Engineer: The target is the ribosomal protein S18 acetylase RimI-like enzyme from Allobranchiibius: MIRERRQQDLDLLCEIAAALDVAPSSMSGTDPRAWLERDAVELAWVYDMAPVHVAPTTNVVGHVQLYRPTEASSIPALAVCTGRPAGALLAIGRFLIKPQAHDYGIARHLLKQSRSYIQRQGKTAVLDLNANSYLTAEFCEKYGFVDLPCEDPAVAPMIYVG

The starting nanobody, numbered sequentially along its chain, is: QVQLAESGGGLVQPGGSLRLSCSASGGTSGLRNDGWYRQAPGKQRELVASIVSNSPTYTNYADSVKGRFTISRDNVEKRVYLEMNNLKPEDTAVYYCNALQSGKHYWGQGTQVTVSS

The predicted pose of the binder on its target:
């Protein structure tokens, strides 16, 4: 089930990030912890498959975080590509799926949860494919995102339009 | 395979207006992100305007054309337009229609716009 990320989840998330076959390009040259903590976090969720009646165990197999625009992140580039103020946006980032985990719709649920939350905040959901693992343009298009042109080749932006 | 075709280019005096049109045919059922790029001799191709055609509609413009150019889309005719007003000699370029889908750019063959006395 999806739950808020806890501080103790970060070590496991670093292991997941380090084990990716294809790391997000924004993580290149950066240790996983620094990458996860680079931007101010609005909210972060994990997908925990631990049995609810077996405590205190965890089985985190997925992650997503939402972040507000900062000058130290890719959000200013996303704002330029959308033509919108950075304050009108929330970005979906640090999307992770544990390698070899059987995907029971984990990515779909995390993406839908994120866009629904952002819309309830009265904001526009954006993402940079290069700041996320697992997500492809084709996958995100199924869930209402479209590509945006961007002059910065390090940024592959998408915006939710329904 | 998506094929894009531009029309509407030509020679115009400074201060004049042109309307470019782009049509799509081929293997795509719809264009969701469309744009116009231009390339002047000796310069790199640059984005002029882009439009994401759904509710809500998103448009973006290069600073050099803001307030003078308007991008729009006719969803019934599947056409994208660039209305260019108050043209200047520095707008002289080959203008290319572009569709961006699934991380891939599709390009037209280009139409020449020349702004000269």
């Amino acid at each position: 089930m999806i739950r808020e990320r806890r501080q103790q989840d970060l070590d496991l998330l670093c292991e997941i990030a380090a084990a990716l076959d294809v790391a997000p390009s924004s993580m290149s040259g950066t240790d996983p912890r620094a990458w996860l903590e680079r931007d101010a976090v609005e909210l972060a969720w994990v997908y925990d498959m631990a049995p609810v009646h077996v405590a205190p165990t965890t089985n985190v197999v997925g992650h997503v975080q939402l972040y507000r625009p900062t000058e130290a992140s890719s959000i200013p580039a996303l704002a330029v590509c959308t033509g919108r103020p950075a304050g009108a946006l929330l970005a979906i980032g640090r999307f992770l799926i544990k390698p070899q985990a059987h995907d029971y719709g984990i990515a779909r649920h995390l993406l839908k949860q994120s866009r629904s939350y952002i819309q309830r905040q009265g904001k526009t959901a954006v993402l940079d494919l290069n700041a996320n693992s697992y997500l492809t343009a084709e996958f995100c298009e199924k869930y209402g995102f479209v590509d945006l042109p961007c002059e910065d080749p390090a940024v592959a932006p998408m915006i939710y339009v329904g | 395979q998506v094929q894009l075709a531009e029309s509407g280019g030509g020679l115009v005096q400074p201060g004049g207006s042109l309307r470019l049109s782009c049509s799509a045919s081929g293997g795509t059922s719809g264009l969701r992100n469309d744009g116009w790029y231009r390339q002047a001799p000796g310069k790199q191709r640059e984005l002029v305007a882009s439009i994401v055609s759904n509710s809500p509609t998103y448009t973006n413009y290069a600073d050099s054309v803001k307030g003078r150019f308007t991008i729009s889309r006719d969803n019934v005719e599947k056409r994208v337009y660039l209305e260019m007003n108050n043209l200047k000699p520095e707008d002289t370029a080959v203008y290319y229609c572009n569709a961006l889908q699934s991380g891939k750019h599709y390009w037209g063959q280009g139409t020449q716009v020349t702004v000269s006395s």

Analyst: Every structure and binding effect here is computed, not measured.

Engineer: Is S102M an upgrade over the starting template?

Analyst: No, it's a predicted downgrade. In CDR3, Ser102 hydrogen-bonds to target Glu141 through its side chain, and to Glu141 and Asp147 through its backbone. Methionine yields no reliable pose, perhaps because it lacks the hydroxyl.

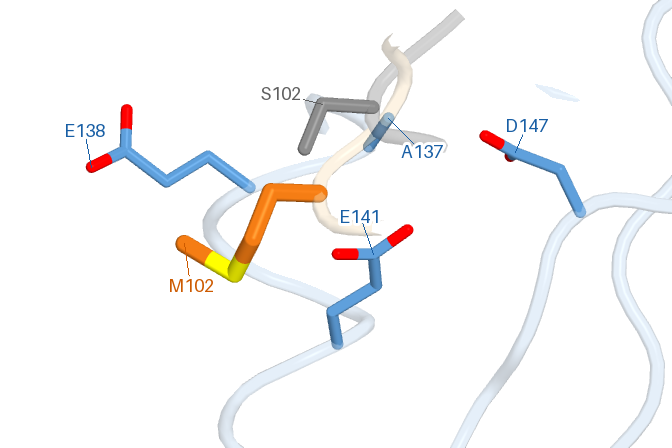
S102M near target Glu141 and Asp147, with the old side chain gray, the new orange and target residues blue. Throughout, dashed lines are the polar contacts of just the one model drawn; some don't hold up in repeat predictions, and the text doesn't count them.

Engineer: Does L100Y/Q101V leave binding intact?

Analyst: No, it impairs predicted binding. In CDR3, Leu100 rests against target Asp147, Leu148 and Pro149, while binder Gln101 only grazes the target. The variant cannot be placed confidently, and neither mutation can be singled out.

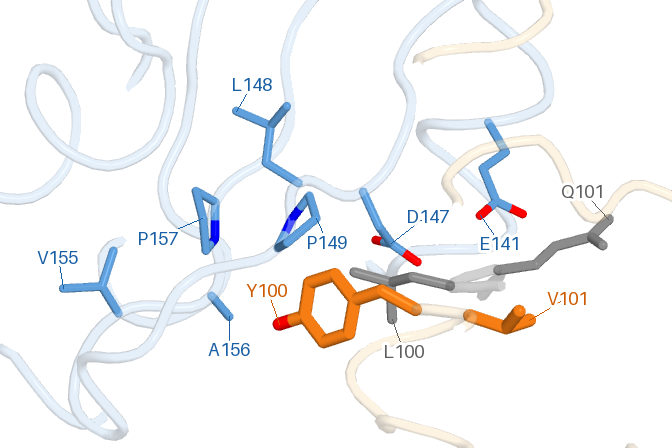
L100Y/Q101V beside target Glu141, Asp147 and Pro149.

Engineer: Does N33F hurt binding?

Analyst: Yes, it's predicted to. Asn33 in CDR1 hydrogen-bonds to the backbone of target Asp147. Phenylalanine may be too bulky there, though no dependable pose confirms it.

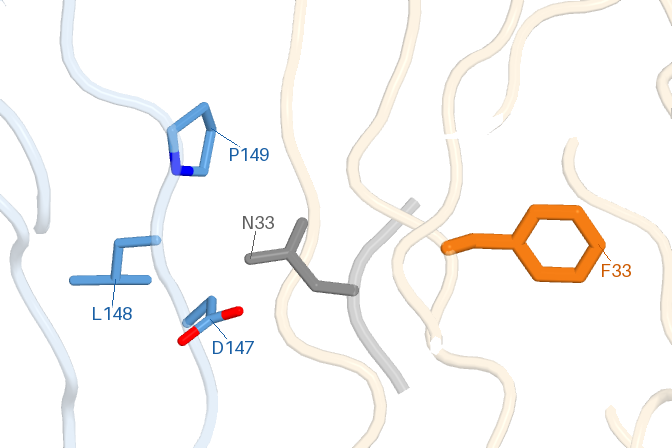
N33F laid onto the template's pose, near target Asp147 and Pro149.

Engineer: How does G103I affect recognition of the target?

Analyst: Predicted recognition suffers. The backbone of CDR3's Gly103 hydrogen-bonds to target Asp147. Isoleucine could in principle keep that bond, and its placement is uncertain, so the contacts don't explain the loss.

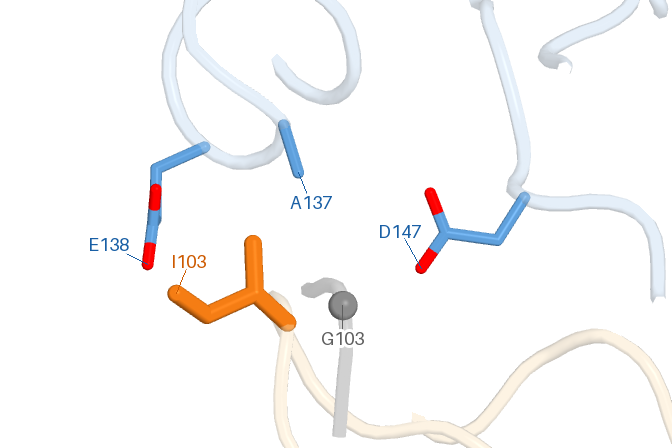
G103I laid onto the template's pose, near target Ala137, Glu138 and Asp147.

Engineer: Would L100Y alone make the binder better?

Analyst: Probably not; it models worse, with no convincing pose. Tyrosine is thus unfavorable by itself, possibly because its ring crowds target Asp147 through Pro149, where leucine sits.

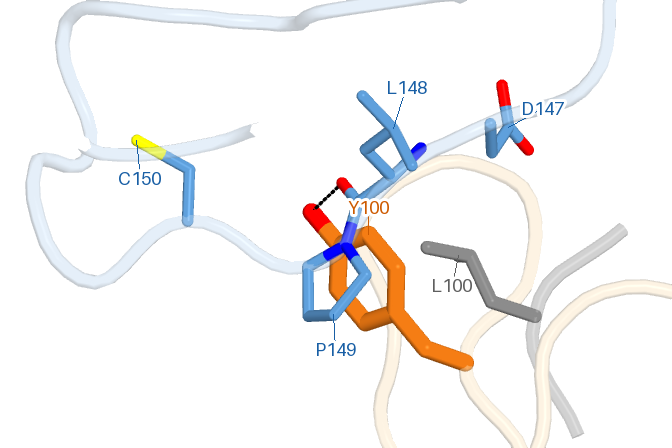
L100Y beside target Asp147 through Cys150.

Engineer: Is binding diminished in the Y58V variant?

Analyst: Yes, predicted binding is diminished. Tyr58 in CDR2 lies against target Arg84, Ile159 and Val161. Valine is probably too short to span that patch, and the complex becomes uncertain.

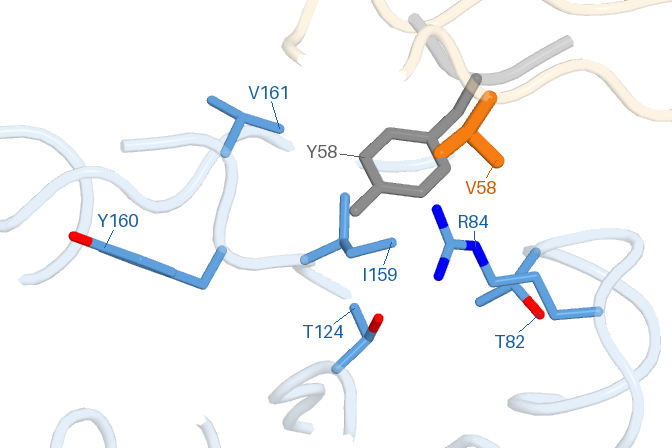
Y58V among target Arg84, Thr124, Ile159 and Val161.

Engineer: Is S50Y/Y58N an upgrade?

Analyst: No, it's a computed downgrade, without a trustworthy pose. In CDR2, tyrosine may crowd target Pro149, which little Ser50 touches, while asparagine gives up Tyr58's broad aromatic surface. Either could be responsible.

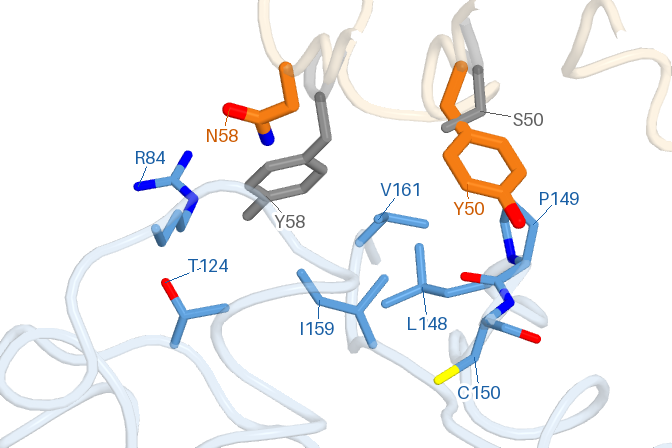
S50Y/Y58N laid onto the template's pose, near target Arg84, Pro149 and Ile159.

Engineer: Does V52G/L100V leave binding intact?

Analyst: No, it impairs modelled binding. Glycine removes the CDR2 side chain touching target Val146 and Val161, and valine shortens binder Leu100. No clear pose emerges, and this pair alone can't separate the effects.

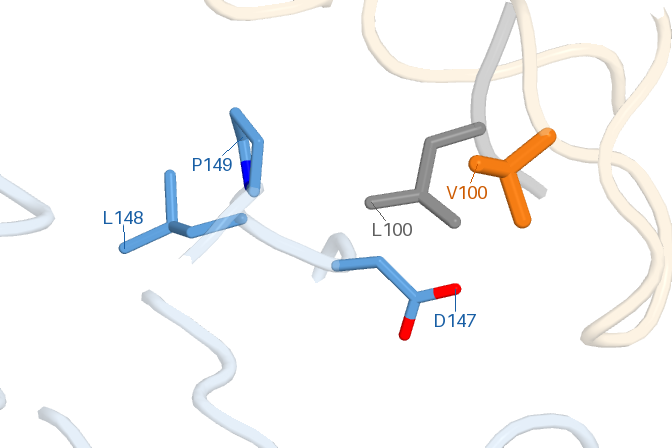
The L100V mutation laid onto the template's pose, near target Asp147 through Pro149.

Engineer: Does L100K hurt binding?

Analyst: Yes, it's expected to. Lysine might seem suited to target Asp147, but no reliable pose supports a salt bridge. A flexible, charged chain may be a poor substitute for leucine's nonpolar packing.

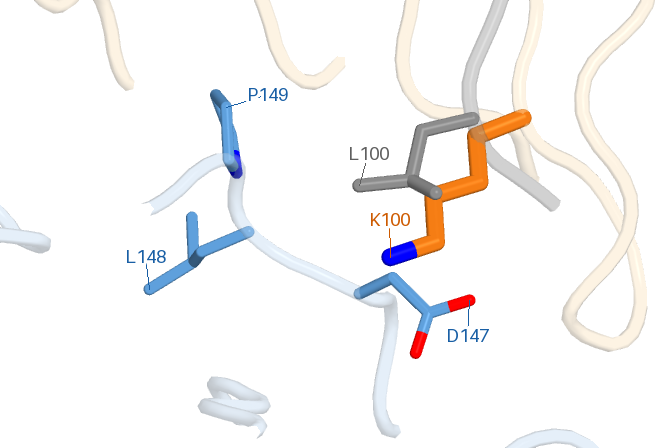
L100K beside target Asp147, Leu148 and Pro149.

Engineer: What does N33R do to recognition?

Analyst: Recognition suffers in the prediction, and the pose is unresolved. Arginine can donate hydrogen bonds but is probably too long to replace asparagine against the backbone of target Asp147.

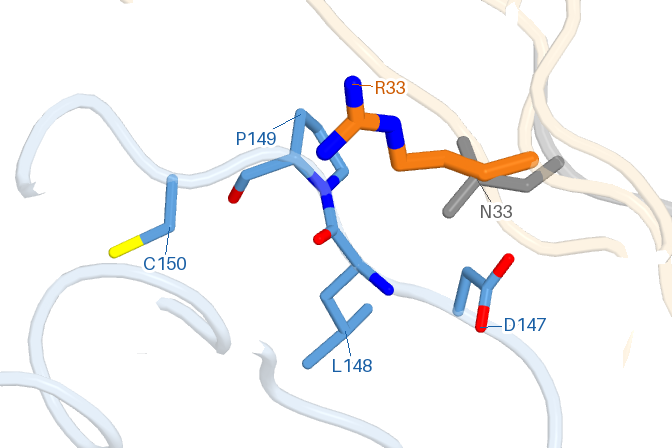
N33R laid onto the template's pose, near target Asp147 through Cys150.

Engineer: Would L100V alone make the binder better?

Analyst: Probably, yes; predicted binding is far better, and this becomes the template. Valine touches only target Asp147, but contacts appear elsewhere. Binder Asn33 meets target Pro149, framework Tyr37 hydrogen-bonds to the backbone of target Cys150, and the backbone of framework Leu47 bonds to target Glu151. The shorter side chain may let the surfaces settle closer. This also implicates V52G in the earlier pair's loss.

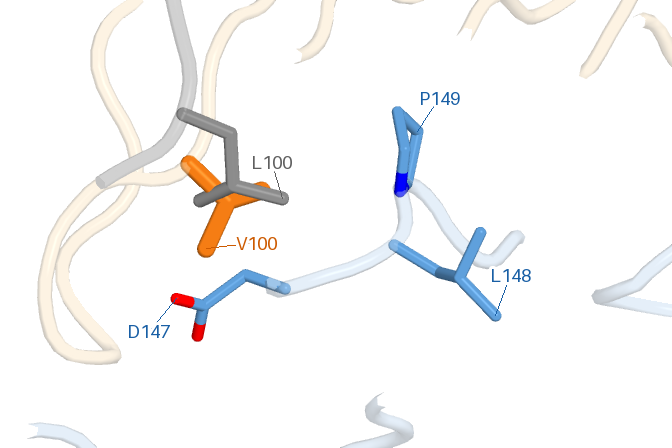
L100V beside target Asp147, Leu148 and Pro149.

Engineer: On that template, is binding diminished by N33Y/N54M?

Analyst: Yes, predicted binding falls sharply, with no credible pose. Binder Asn33 contacts target Asp147 and Pro149, and CDR2's Asn54 touches target Val161. Bulk at 33 is again suspect, though methionine may contribute.

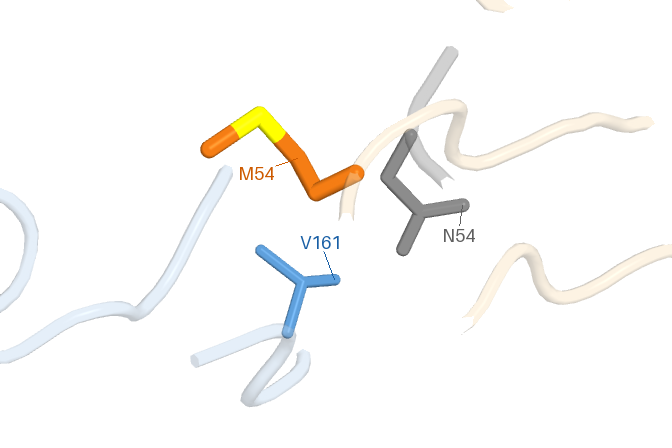
The N54M mutation beside target Val161.

Engineer: Is Y58P/S102V an upgrade?

Analyst: No, it's a large predicted downgrade, and the binder's placement is unclear. Proline removes the ring lying against target Arg84 and Val161, while valine removes the hydroxyl bonded to target Glu141. Either loss could matter.

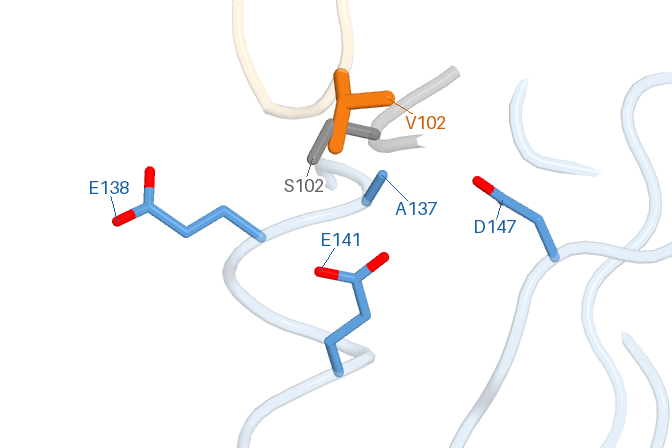
The S102V mutation near target Glu138, Glu141 and Asp147.

Engineer: Does G103R leave binding intact?

Analyst: No, it severely impairs computed binding. Glycine's backbone bonds to target Asp147, but arginine gives no dependable pose for comparison, so the cause is unclear.

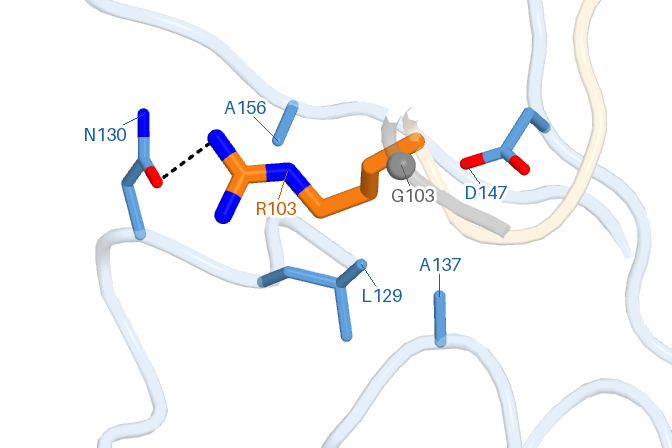
G103R among target Leu129, Ala137, Asp147 and Ala156.

Engineer: Does R32Q/N33F hurt binding?

Analyst: Yes, badly, according to the prediction, and no pose is convincing. Glutamine shortens CDR1's Arg32, which leans on target Val146. N33F is unfavorable alone on the starting design, so glutamine's share is unknown.

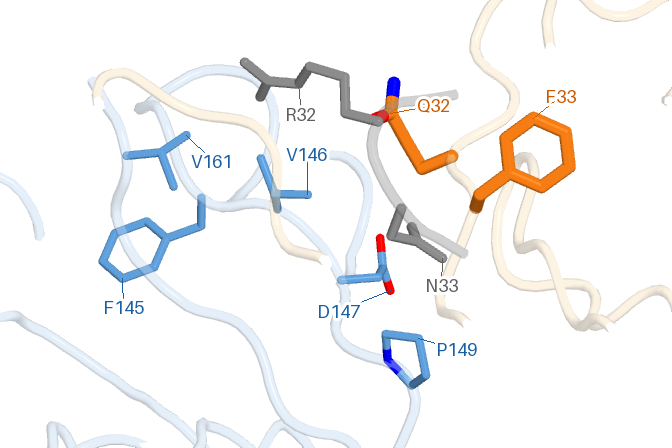
R32Q/N33F laid onto the template's pose, near target Val146, Asp147 and Pro149.

Engineer: How does N54G affect recognition?

Analyst: Predicted recognition improves, and the mutation joins the template. Asparagine rests on target Val161, whereas glycine hardly reaches it, so the contacts don't explain the gain. Glycine may let CDR2 turn more comfortably.

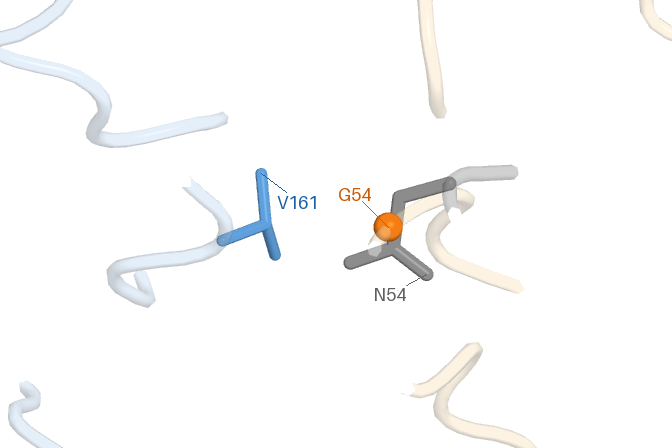
N54G beside target Val161.

Engineer: Would N33A/G103R make the binder better?

Analyst: Probably, yes; it models better, and both mutations are kept. Ala33 retains the contact with target Pro149. Arg103 keeps the backbone bond to target Asp147 and adds packing against target Leu129, Ala137 and Ala156, presumably through its long aliphatic stem. Binder Arg32 also gains a hydrogen bond to the backbone of target Gly162, and binder Ser55 pairs backbone to backbone with target Val161.

Since G103R alone fares far worse on the previous template, its effect appears to depend on Ala33, Gly54 or both. Neither new mutation can take sole credit.

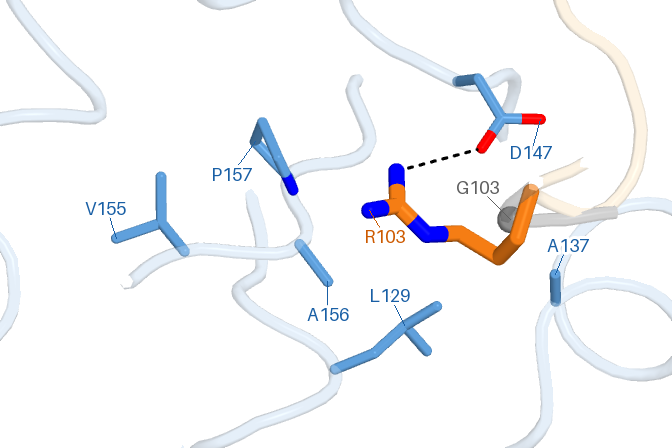
The G103R mutation among target Leu129, Ala137, Asp147 and Ala156.

Engineer: Is binding diminished in the V100I variant?

Analyst: No, predicted binding is about the same, and the template keeps valine. Isoleucine retains target Asp147 and reaches Pro149, which binder Val52 now also touches, without evident benefit. Both side chains are beta-branched, so shape may matter more than size in their advantage over leucine.

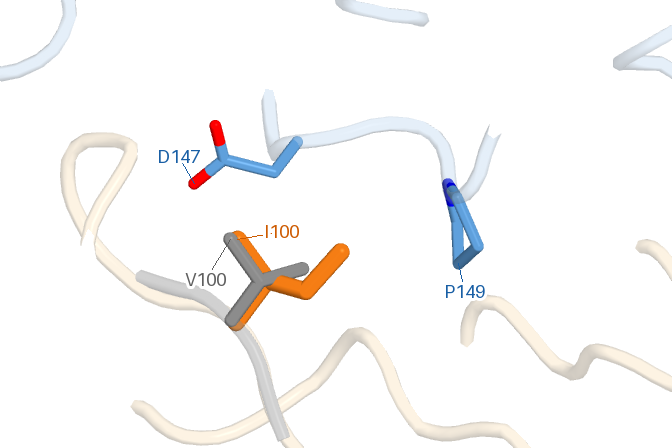
V100I beside target Asp147 and Pro149.

Engineer: Which design is best overall?

Analyst: The N33A/N54G/L100V/G103R variant, predicted to bind far better than the start and with a confidently modelled interface: QVQLAESGGGLVQPGGSLRLSCSASGGTSGLRADGWYRQAPGKQRELVASIVSGSPTYTNYADSVKGRFTISRDNVEKRVYLEMNNLKPEDTAVYYCNAVQSRKHYWGQGTQVTVSS

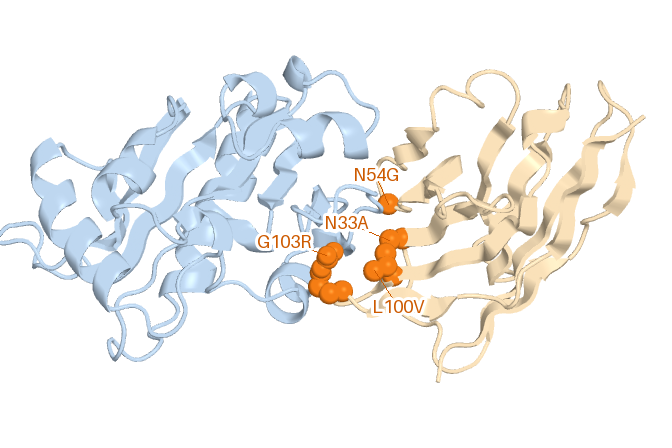
The final complex, with the target pale blue, the binder pale orange and side chains that differ from the start as orange spheres.

Engineer: What does this target want from a binder?

Analyst: The predictions favor compact side chains facing target Asp147 through Pro149: alanine at binder position 33, serine at 50, and valine or isoleucine at 100. In CDR3 they favor Ser102's hydroxyl for target Glu141, with backbone bonds from 102 and 103 to target Asp147. Arg103 adds packing, but is favored only alongside Ala33 and Gly54.

In CDR2, they favor nonpolar Val52 against target Leu148 and Ile159, glycine at 54, and aromatic Tyr58, which spans target Arg84, Ile159 and Val161 and hydrogen-bonds to Thr124. Binder Arg32, Leu47 and Ser55 add hydrogen bonds, as does framework Asn60 to the backbone of target Val80 and Cys81.

They disfavor bulky residues at 33, tyrosine or lysine at 100, methionine at 102, isoleucine at 103 and losing the ring at 58. A mutation that models poorly in one combination can still belong in another.